# A minibinder against a VPLPA-CTERM sorting domain protein

Target, the VPLPA-CTERM protein sorting domain protein from Ruegeria atlantica: MRLVAQMGMLGVAALIAWSNCATASTVRPCNVAAVQTTNTPADSAAGCYGIINQNGQPSSAEILVGLNGAAADAGIVDPLFWNSLGKIEEGNLTNANFTVRNDTNTATGVGQTSGLWSISSPVAGSIYAILMKGANDWGVWIPKTPGFFGTWDLSGQILTPNGKNTAGLSNLSVYVASPSPIPLPAAGWLLIGGIGGLVALGRRKRLARRT

Starting binder, 65 residues: GRLSADSARFYNRFAREFLEEIEEEGLADNMSFDELNELWIREMREYERERRREERRERGERDDD

In silico complex, binder last:
């Protein structure tokens, strides 16, 4: 009774964490074949995250969960620092860092259900992530290295609200990462931060709260 | 990639706690994408160190390295 009763009360918090794990995060399994590199033969993504149904655009924090979730699915266990390479969407159909085209490479991929992608100036050894969104569905794919161009296909992944049809691509974003440096131990961080000024993250967090 | 069931549960718990912390502290409006990235990395490394220590204790090993 003693431990079971306490686990029952704390179990409400744990059940909330567990009960939301599978149902809140995805509405259907992501398929690594939705993003492929144009190797011979074509090679599926190393990992993916989603598919998430939500109204509007994901927040920066939700995007980070997606990026790191896809990387983890790809077997990348080291923490990553992600940088945005931008977004291609209606009203902004070109990007200096990557391309999103239709199947024949004659027009934009925006509004299409499949097409082509390429990284314009790829960095060998970097990890790339592709976030695709259509209607209210989105997911993230990690193309298998060393591929820097290939195909995307929303079939069975990004659907219209009725679930019957493939949605057209609303936007595609690309992110790039490399493994983060191993940080100093927590005690070392406090010593260095105290002497050389505050770590930018911790200082900004405290200053933001004061204002 | 294929996560073990234990690794997937760990990741999902960490991700949920990260999002809850952002909401509870009201950080979404006050942190850039880069600052959120740095927070994720710091918190992930702390969670991984704690998990390794707990596993050693469960096996009876001491963390004296």
């Amino acid at each position: 009774m003693r431990l079971v009763a306490q686990m029952g009360m704390l179990g409400v918090a744990a059940l909330i964490a567990w009960s939301n794990c599978a149902t809140a995060s995805t509405v259907r399994p992501c398929n690594v074949a939705a993003v492929q590199t144009t190797n011979t033969p074509a090679d599926s993504a190393a990992g993916c995250y989603g598919i998430i149904n939500q109204n509007g655009q994901p927040s920066s924090a939700e995007i980070l969960v997606g990026l790191n979730g896809a990387a983890a699915d790809a077997g990348i266990v080291d923490p990553l620092f992600w940088n945005s390479l931008g977004k291609i969407e209606e009203g902004n159909l070109t990007n200096a860092n990557f391309t999103v085209r239709n199947d024949t490479n004659t027009a934009t991929g925006v509004g299409q259900t499949s097409g082509l992608w390429s990284i314009s100036s790829p960095v060998a050894g970097s990890i790339y992530a592709i976030l695709m969104k259509g209607a209210n569905d989105w997911g993230v794919w990690i193309p298998k290295t060393p591929g820097f161009f290939g195909t995307w296909d929303l079939s069975g992944q990004i659907l219209t609200p009725n679930g019957k049809n493939t949605a057209g691509l609303s936007n595609l974003s690309v992110y790039v990462a490399s493994p983060s440096p191993i940080p100093l131990p927590a005690a070392g961080w406090l010593l260095i931060g105290g002497i050389g000024g505050l770590v930018a993250l911790g200082r900004r967090k405290r200053l933001a709260r004061r204002t | 990639g294929r996560l073990s069931a234990d690794s997937a549960r760990f990741y999902n718990r960490f991700a949920r706690e990260f999002l809850e912390e952002i909401e509870e502290e009201g950080l979404a409006d006050n942190m850039s994408f880069d600052e959120l990235n740095e927070l994720w990395i710091r918190e992930m490394r702390e969670y991984e160190r704690e998990r390794r220590r707990e596993e050693r204790r469960e096996r009876g090993e001491r963390d004296d390295d």

## The site

The starting binder laid two helices against the target. Helix 1 lay along the target helix spanning Ser60 to Asp73, while helix 2 also reached the target loop from Pro79 to Trp82. All structures and binding outcomes here were predicted by computation, not measured.

Mutations were always in the binder. Each variant was built on and compared with the template, the best design at that point.

## Helix 2 and the target's aromatic loop

The first variant was p.Phe18Leu + p.Phe33Leu. Phe18 had grazed target Ala61 and Val65, and Phe33 had packed against target Ser60, Leu64, Trp82 and Tyr175. The predicted verdict was detrimental. Leu18 only brushed target Val199, and Leu33 kept just Leu64 and Tyr175. Leucine may have underfilled the latter patch, though either mutation could have been responsible.

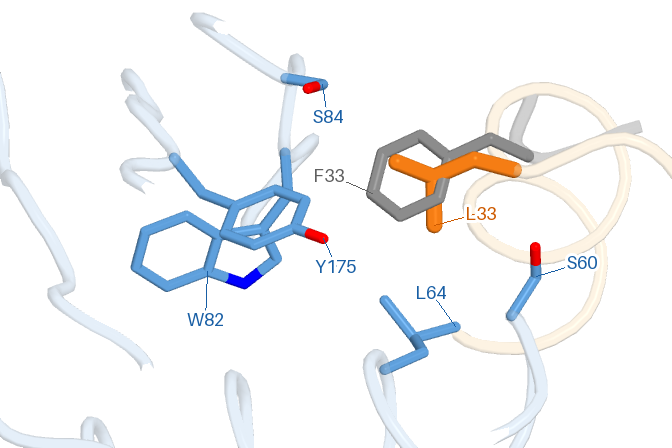
p.Phe33Leu near target Leu64, Trp82 and Tyr175, with the old binder overlaid on the new pose (old side chain gray, new orange, target blue). Here and below, any dashes link polar atoms that lie close in one sampled model; the text goes by what most predictions agree on, which may be fewer bonds.

In p.Asn12Met + p.Ile41Gln, Asn12 had barely reached target Cys21, while Ile41 had rested on target Pro79, Leu80 and Phe81. On this prediction, the pair would make binding no different. The binder adopted another pose, with Met12 making no steady contact. Gln41 kept Pro79 and hydrogen-bonded to the Leu80 backbone, perhaps offsetting lost packing.

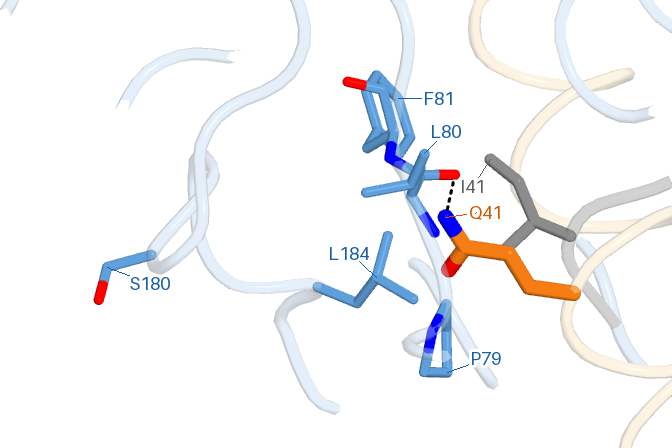
p.Ile41Gln beside target Pro79, Leu80 and Phe81.

Next, p.Leu27Val + p.Phe33Tyr changed a loop residue without steady contact and the ring lying on target Leu64, Trp82 and Tyr175. The pair strongly disfavored predicted binding, and no reliable pose emerged. A hydroxyl may have suited that largely nonpolar patch poorly, or the branched valine may have disturbed the binder's loop.

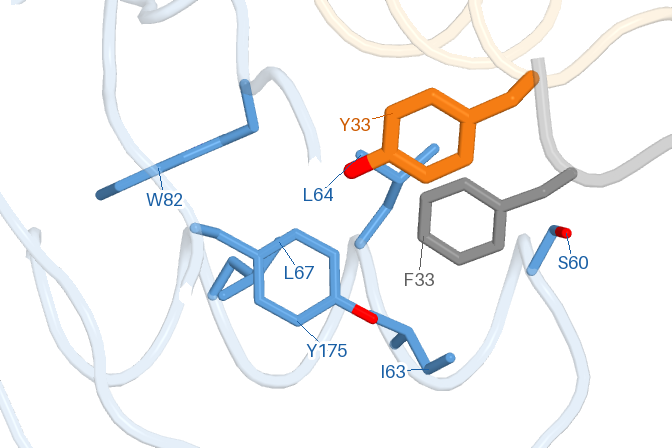
p.Phe33Tyr with target Ser60, Leu64, Trp82 and Tyr175.

p.Asn37Asp + p.Arg45Met replaced two hydrogen-bonding residues. Asn37 had touched target Phe81 and Trp82 and bonded to the Trp82 backbone. Arg45 had touched target Ile182 and bonded to the backbone at Ser180 and Pro181. This interface was predicted to bind far worse and could not be modelled confidently. Aspartate lacks asparagine's donor group and might have buried a charge, while methionine could not replace arginine's bonds.

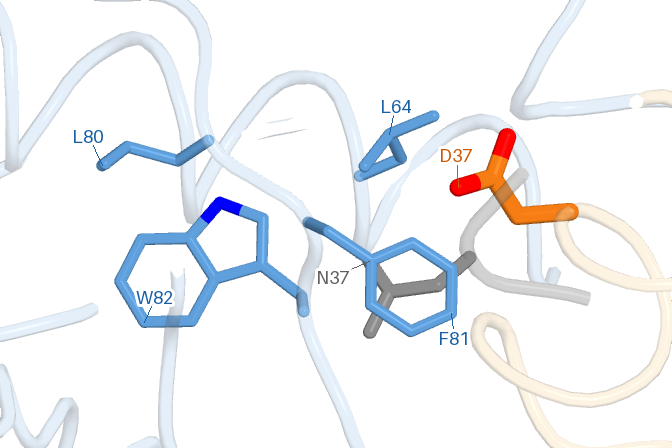
p.Asn37Asp with target Leu64, Phe81 and Trp82.

## The binder's loops and helix flanks

In p.Ala28Glu + p.Glu48Gln, neither original residue had held a steady contact. The computed verdict was beneficial, and the variant became the template. Glu28 packed on target Ser59 and Ser60 and hydrogen-bonded to the backbone of Ser60 and Ala61. Gln48 bonded to the target Val77 backbone, and binder Glu46 gained a salt bridge to target Arg203. Glu28 plausibly capped the target helix, whose first backbone NH groups suit a carboxylate, but its share of the gain was not isolated.

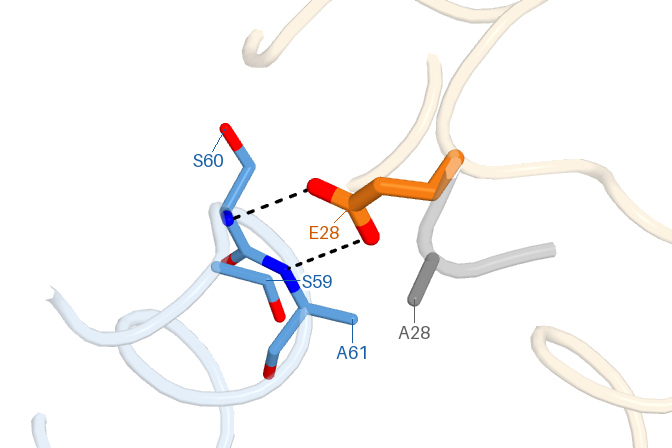
p.Ala28Glu beside target Ser59, Ser60 and Ala61.

For p.Phe14Asn + p.Leu27Tyr, Phe14 had lacked steady contact and Leu27 had skimmed target Leu198. On this prediction, binding would be much weaker. Asn14 remained unengaged, Tyr27 grazed target Val199, and binder Glu28, Leu39 and Met44 lost packing as the pose shifted. The original residues may have supported the binder's own fold.

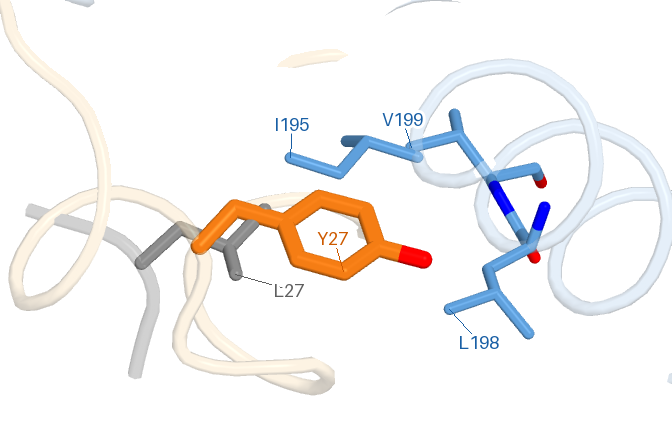
p.Leu27Tyr near target Ile195, Leu198 and Val199.

p.Leu3Met + p.Glu20Arg altered Leu3, which had lain on target Ala72 and Asp73, and Glu20, which had no stable partner. The pair favored predicted binding and was carried forward. Met3 kept both contacts and added a hydrogen bond from its backbone to Asp73. Flexible methionine may have let the N-terminus settle closer, although Arg20, still unengaged, could have helped indirectly.

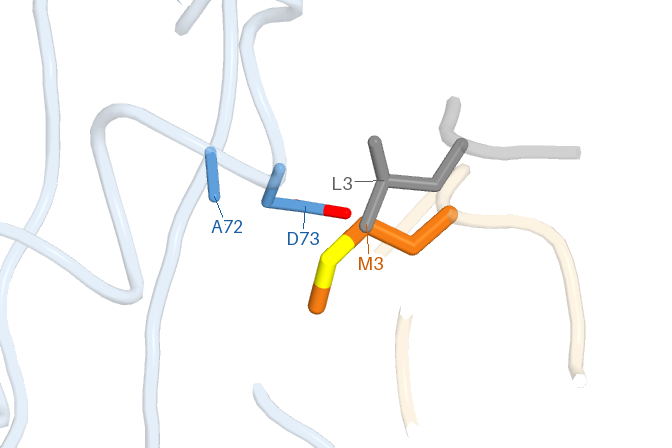
p.Leu3Met beside target Ala72 and Asp73.

Before p.Asn12Leu + p.Glu21Ile, Asn12 had brushed target Thr23 and Tyr49, and Glu21 had brushed target Gly194. The modelled interface bound no differently. Leu12 grazed Tyr49 and Ile21 grazed target Val199, probably too lightly for the added hydrophobicity to matter.

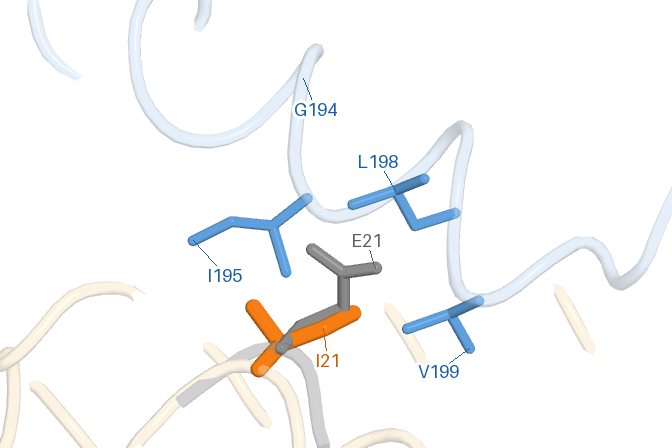
p.Glu21Ile near target Gly194, Ile195, Leu198 and Val199.

In p.Glu24Ser + p.Arg45Lys, Glu24 had made no lasting contact, and Arg45 by then packed on target Pro79. The predicted verdict was inconsequential. Ser24 stayed free and Lys45 kept Pro79, suggesting that either long aliphatic stem sufficed.

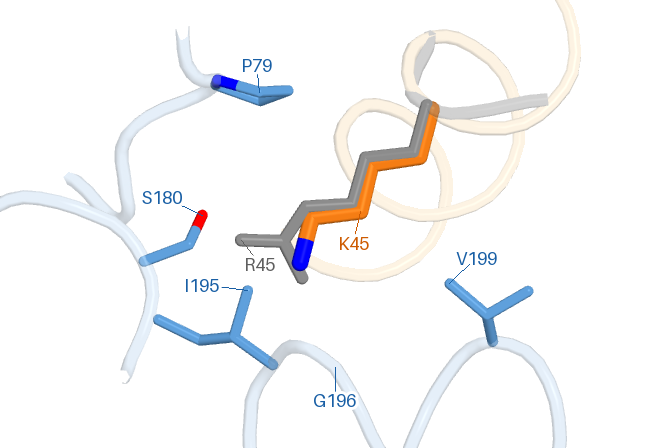
p.Arg45Lys near target Pro79, with the old binder overlaid on the new pose.

## The face against the target helix

The single mutation p.Trp40Phe changed a ring that had packed on target Val65 and Asn68. On this prediction, it would make binding stronger, and it joined the template. Phe40 kept those contacts and added target Leu64 and Pro79. Binder Tyr11 gained packing on Val65, and binder Arg2 formed a salt bridge with target Asp73. The smaller ring probably seated better between the target's helix and loop.

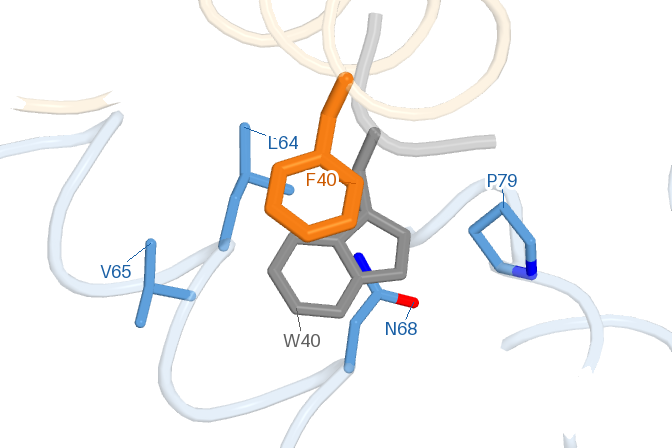
p.Trp40Phe among target Leu64, Val65, Asn68 and Pro79.

p.Phe33Met + p.Asn37Tyr involved neighbors that had both touched target Leu64 and Trp82, with Asn37 bonding to the latter's backbone. The pair sharply disfavored predicted binding, leaving no trustworthy pose. Methionine gave up the flat ring, and tyrosine may have been too bulky for the amide's place.

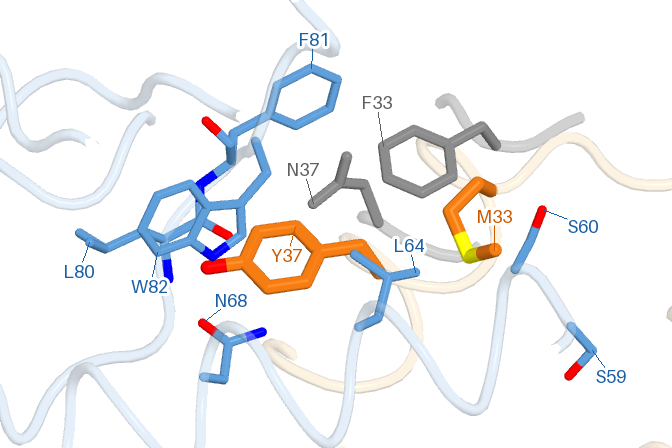
p.Phe33Met + p.Asn37Tyr near target Leu64, Phe81 and Trp82, with the variant overlaid on the earlier pose.

In p.Asn12Asp + p.Phe18His, Asn12 had grazed target Tyr49 and Phe18 had packed on target Ala61. The interface was predicted to bind much worse. Asp12 hydrogen-bonded to Tyr49, but His18 lost contact, binder Arg2 lost its salt bridge, and binder Glu23 approached the like-charged target Glu62. Losing Phe18 was a plausible cause, as with the earlier leucine, though the new charge at 12 could also have contributed.

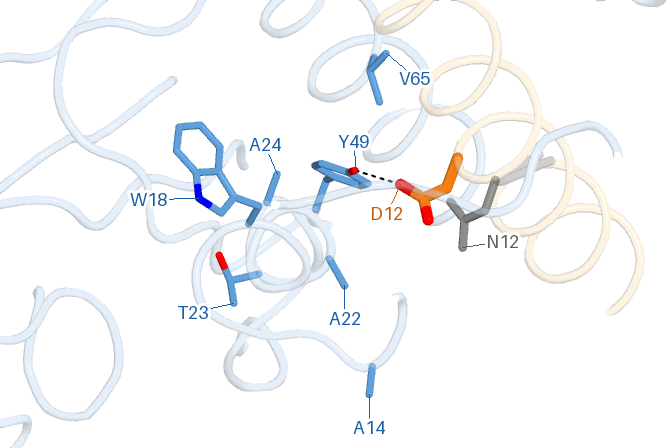
p.Asn12Asp with target Thr23, Tyr49 and Val65.

## The rim and adjoining contacts

p.Glu43Asp shortened a side chain that had rested on target Val199. The computed verdict was inconsequential. Asp43 lost that contact, and binder Glu21 lost its salt bridge to target Arg206, so both interactions seemed dispensable.

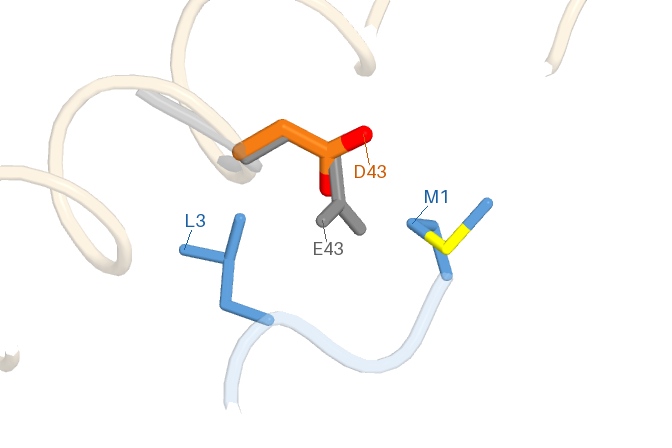
p.Glu43Asp with target Met1 and Leu3, the old binder overlaid on the new pose.

For p.Ser4Ile + p.Glu28Ser, Ser4 had lacked a steady partner, while Glu28 had bonded to the backbone of target Ser60 and Ala61. On this prediction, binding would be weaker. Neither new residue held a contact, and binder Arg2 lost target Val32 and Asp73. Serine was probably too short to cap the helix, though Ile4 may also have unsettled the N-terminus.

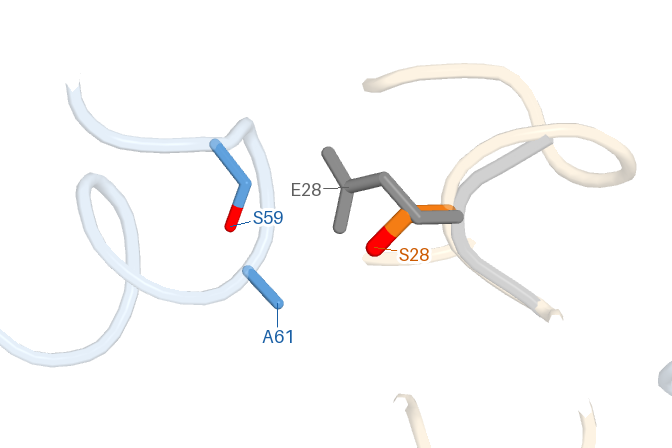
p.Glu28Ser near target Ser59 and Ala61, with the old binder overlaid on the new pose.

p.Glu21Leu + p.Glu43Trp replaced the glutamates that had met target Arg206 and Val199, respectively. The pair had a neutral influence on predicted binding. Neither replacement engaged the target steadily, again suggesting that this rim contributed little.

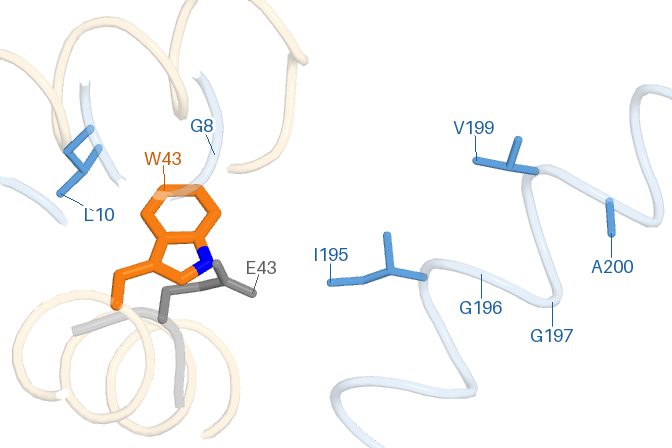
p.Glu43Trp near target Ile195, Gly196 and Val199.

In p.Asn37Gln + p.Tyr47Arg, Asn37 had packed on target Leu64 and Phe81 and bonded to the Trp82 backbone, whereas Tyr47 had been unengaged. The modelled interface bound about as well as before. Gln37 preserved those interactions and added packing on Trp82, while Arg47 stayed free. A neutral amide apparently served at either length.

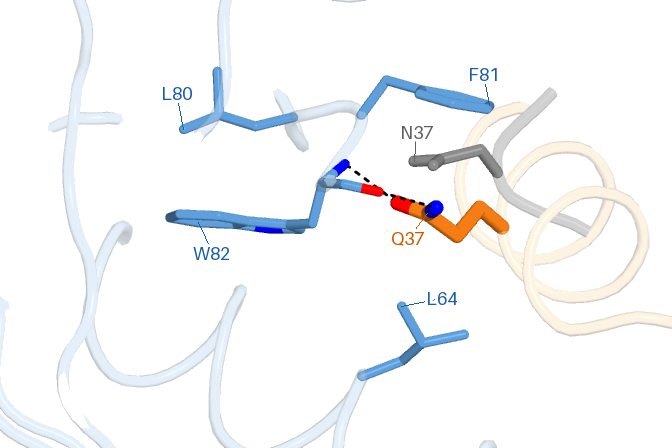
p.Asn37Gln beside target Leu64, Phe81 and Trp82.

With p.Leu19Val + p.Met44Leu, Leu19 had covered target Ala61, Glu62 and Val65, and Met44 had touched target Pro79. The predicted verdict was inconsequential. Val19 lost only Val65 and Leu44 kept Pro79, so these conservative swaps likely preserved enough packing.

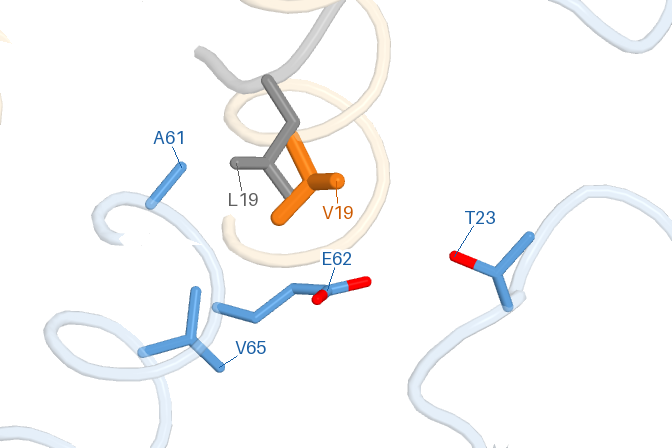
p.Leu19Val near target Ala61, Glu62 and Val65.

## The final design and the target's preferences

The best design carried p.Leu3Met + p.Glu20Arg + p.Ala28Glu + p.Trp40Phe + p.Glu48Gln. It had a confidently modelled interface and was predicted to bind far better than the start.

Final binder: GRMSADSARFYNRFAREFLREIEEEGLEDNMSFDELNELFIREMREYQRERRREERRERGERDDD

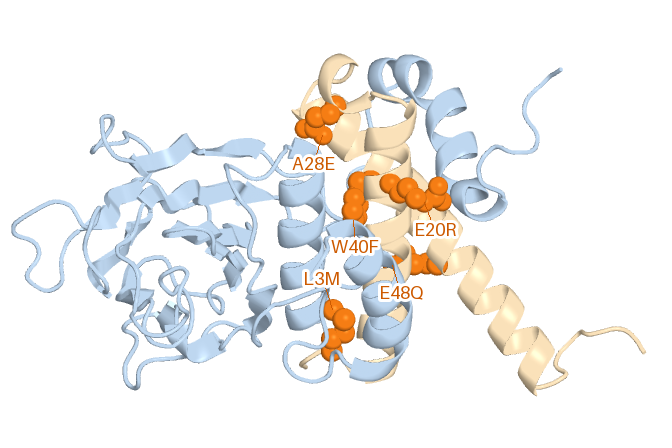
The final complex, with the target pale blue, the binder pale orange and the side chains that differ from the start as orange spheres.

The predictions favored nonpolar packing around target Leu64, Val65 and the Pro79 to Trp82 loop. The clearest preference, isolated by a single mutation, was phenylalanine over tryptophan at binder position 40. Paired mutations also supported phenylalanine at 18 and 33, leucine at 27, a neutral amide at 37 for the target Trp82 backbone, and glutamate at 28 for the start of the target helix. Met3 and Gln48 added backbone-mediated bonds at the edges, and binder Tyr11 lay against target Val65 to Gly69 but was never varied.

Binder positions 21 and 43 tolerated varied side chains, and 19, 44 and 45 accepted conservative swaps. The predictions favored avoiding substitutions at 18, 27 and 33, a short side chain at 28, and an acid or bulky ring at 37, although each warning came from a double mutant.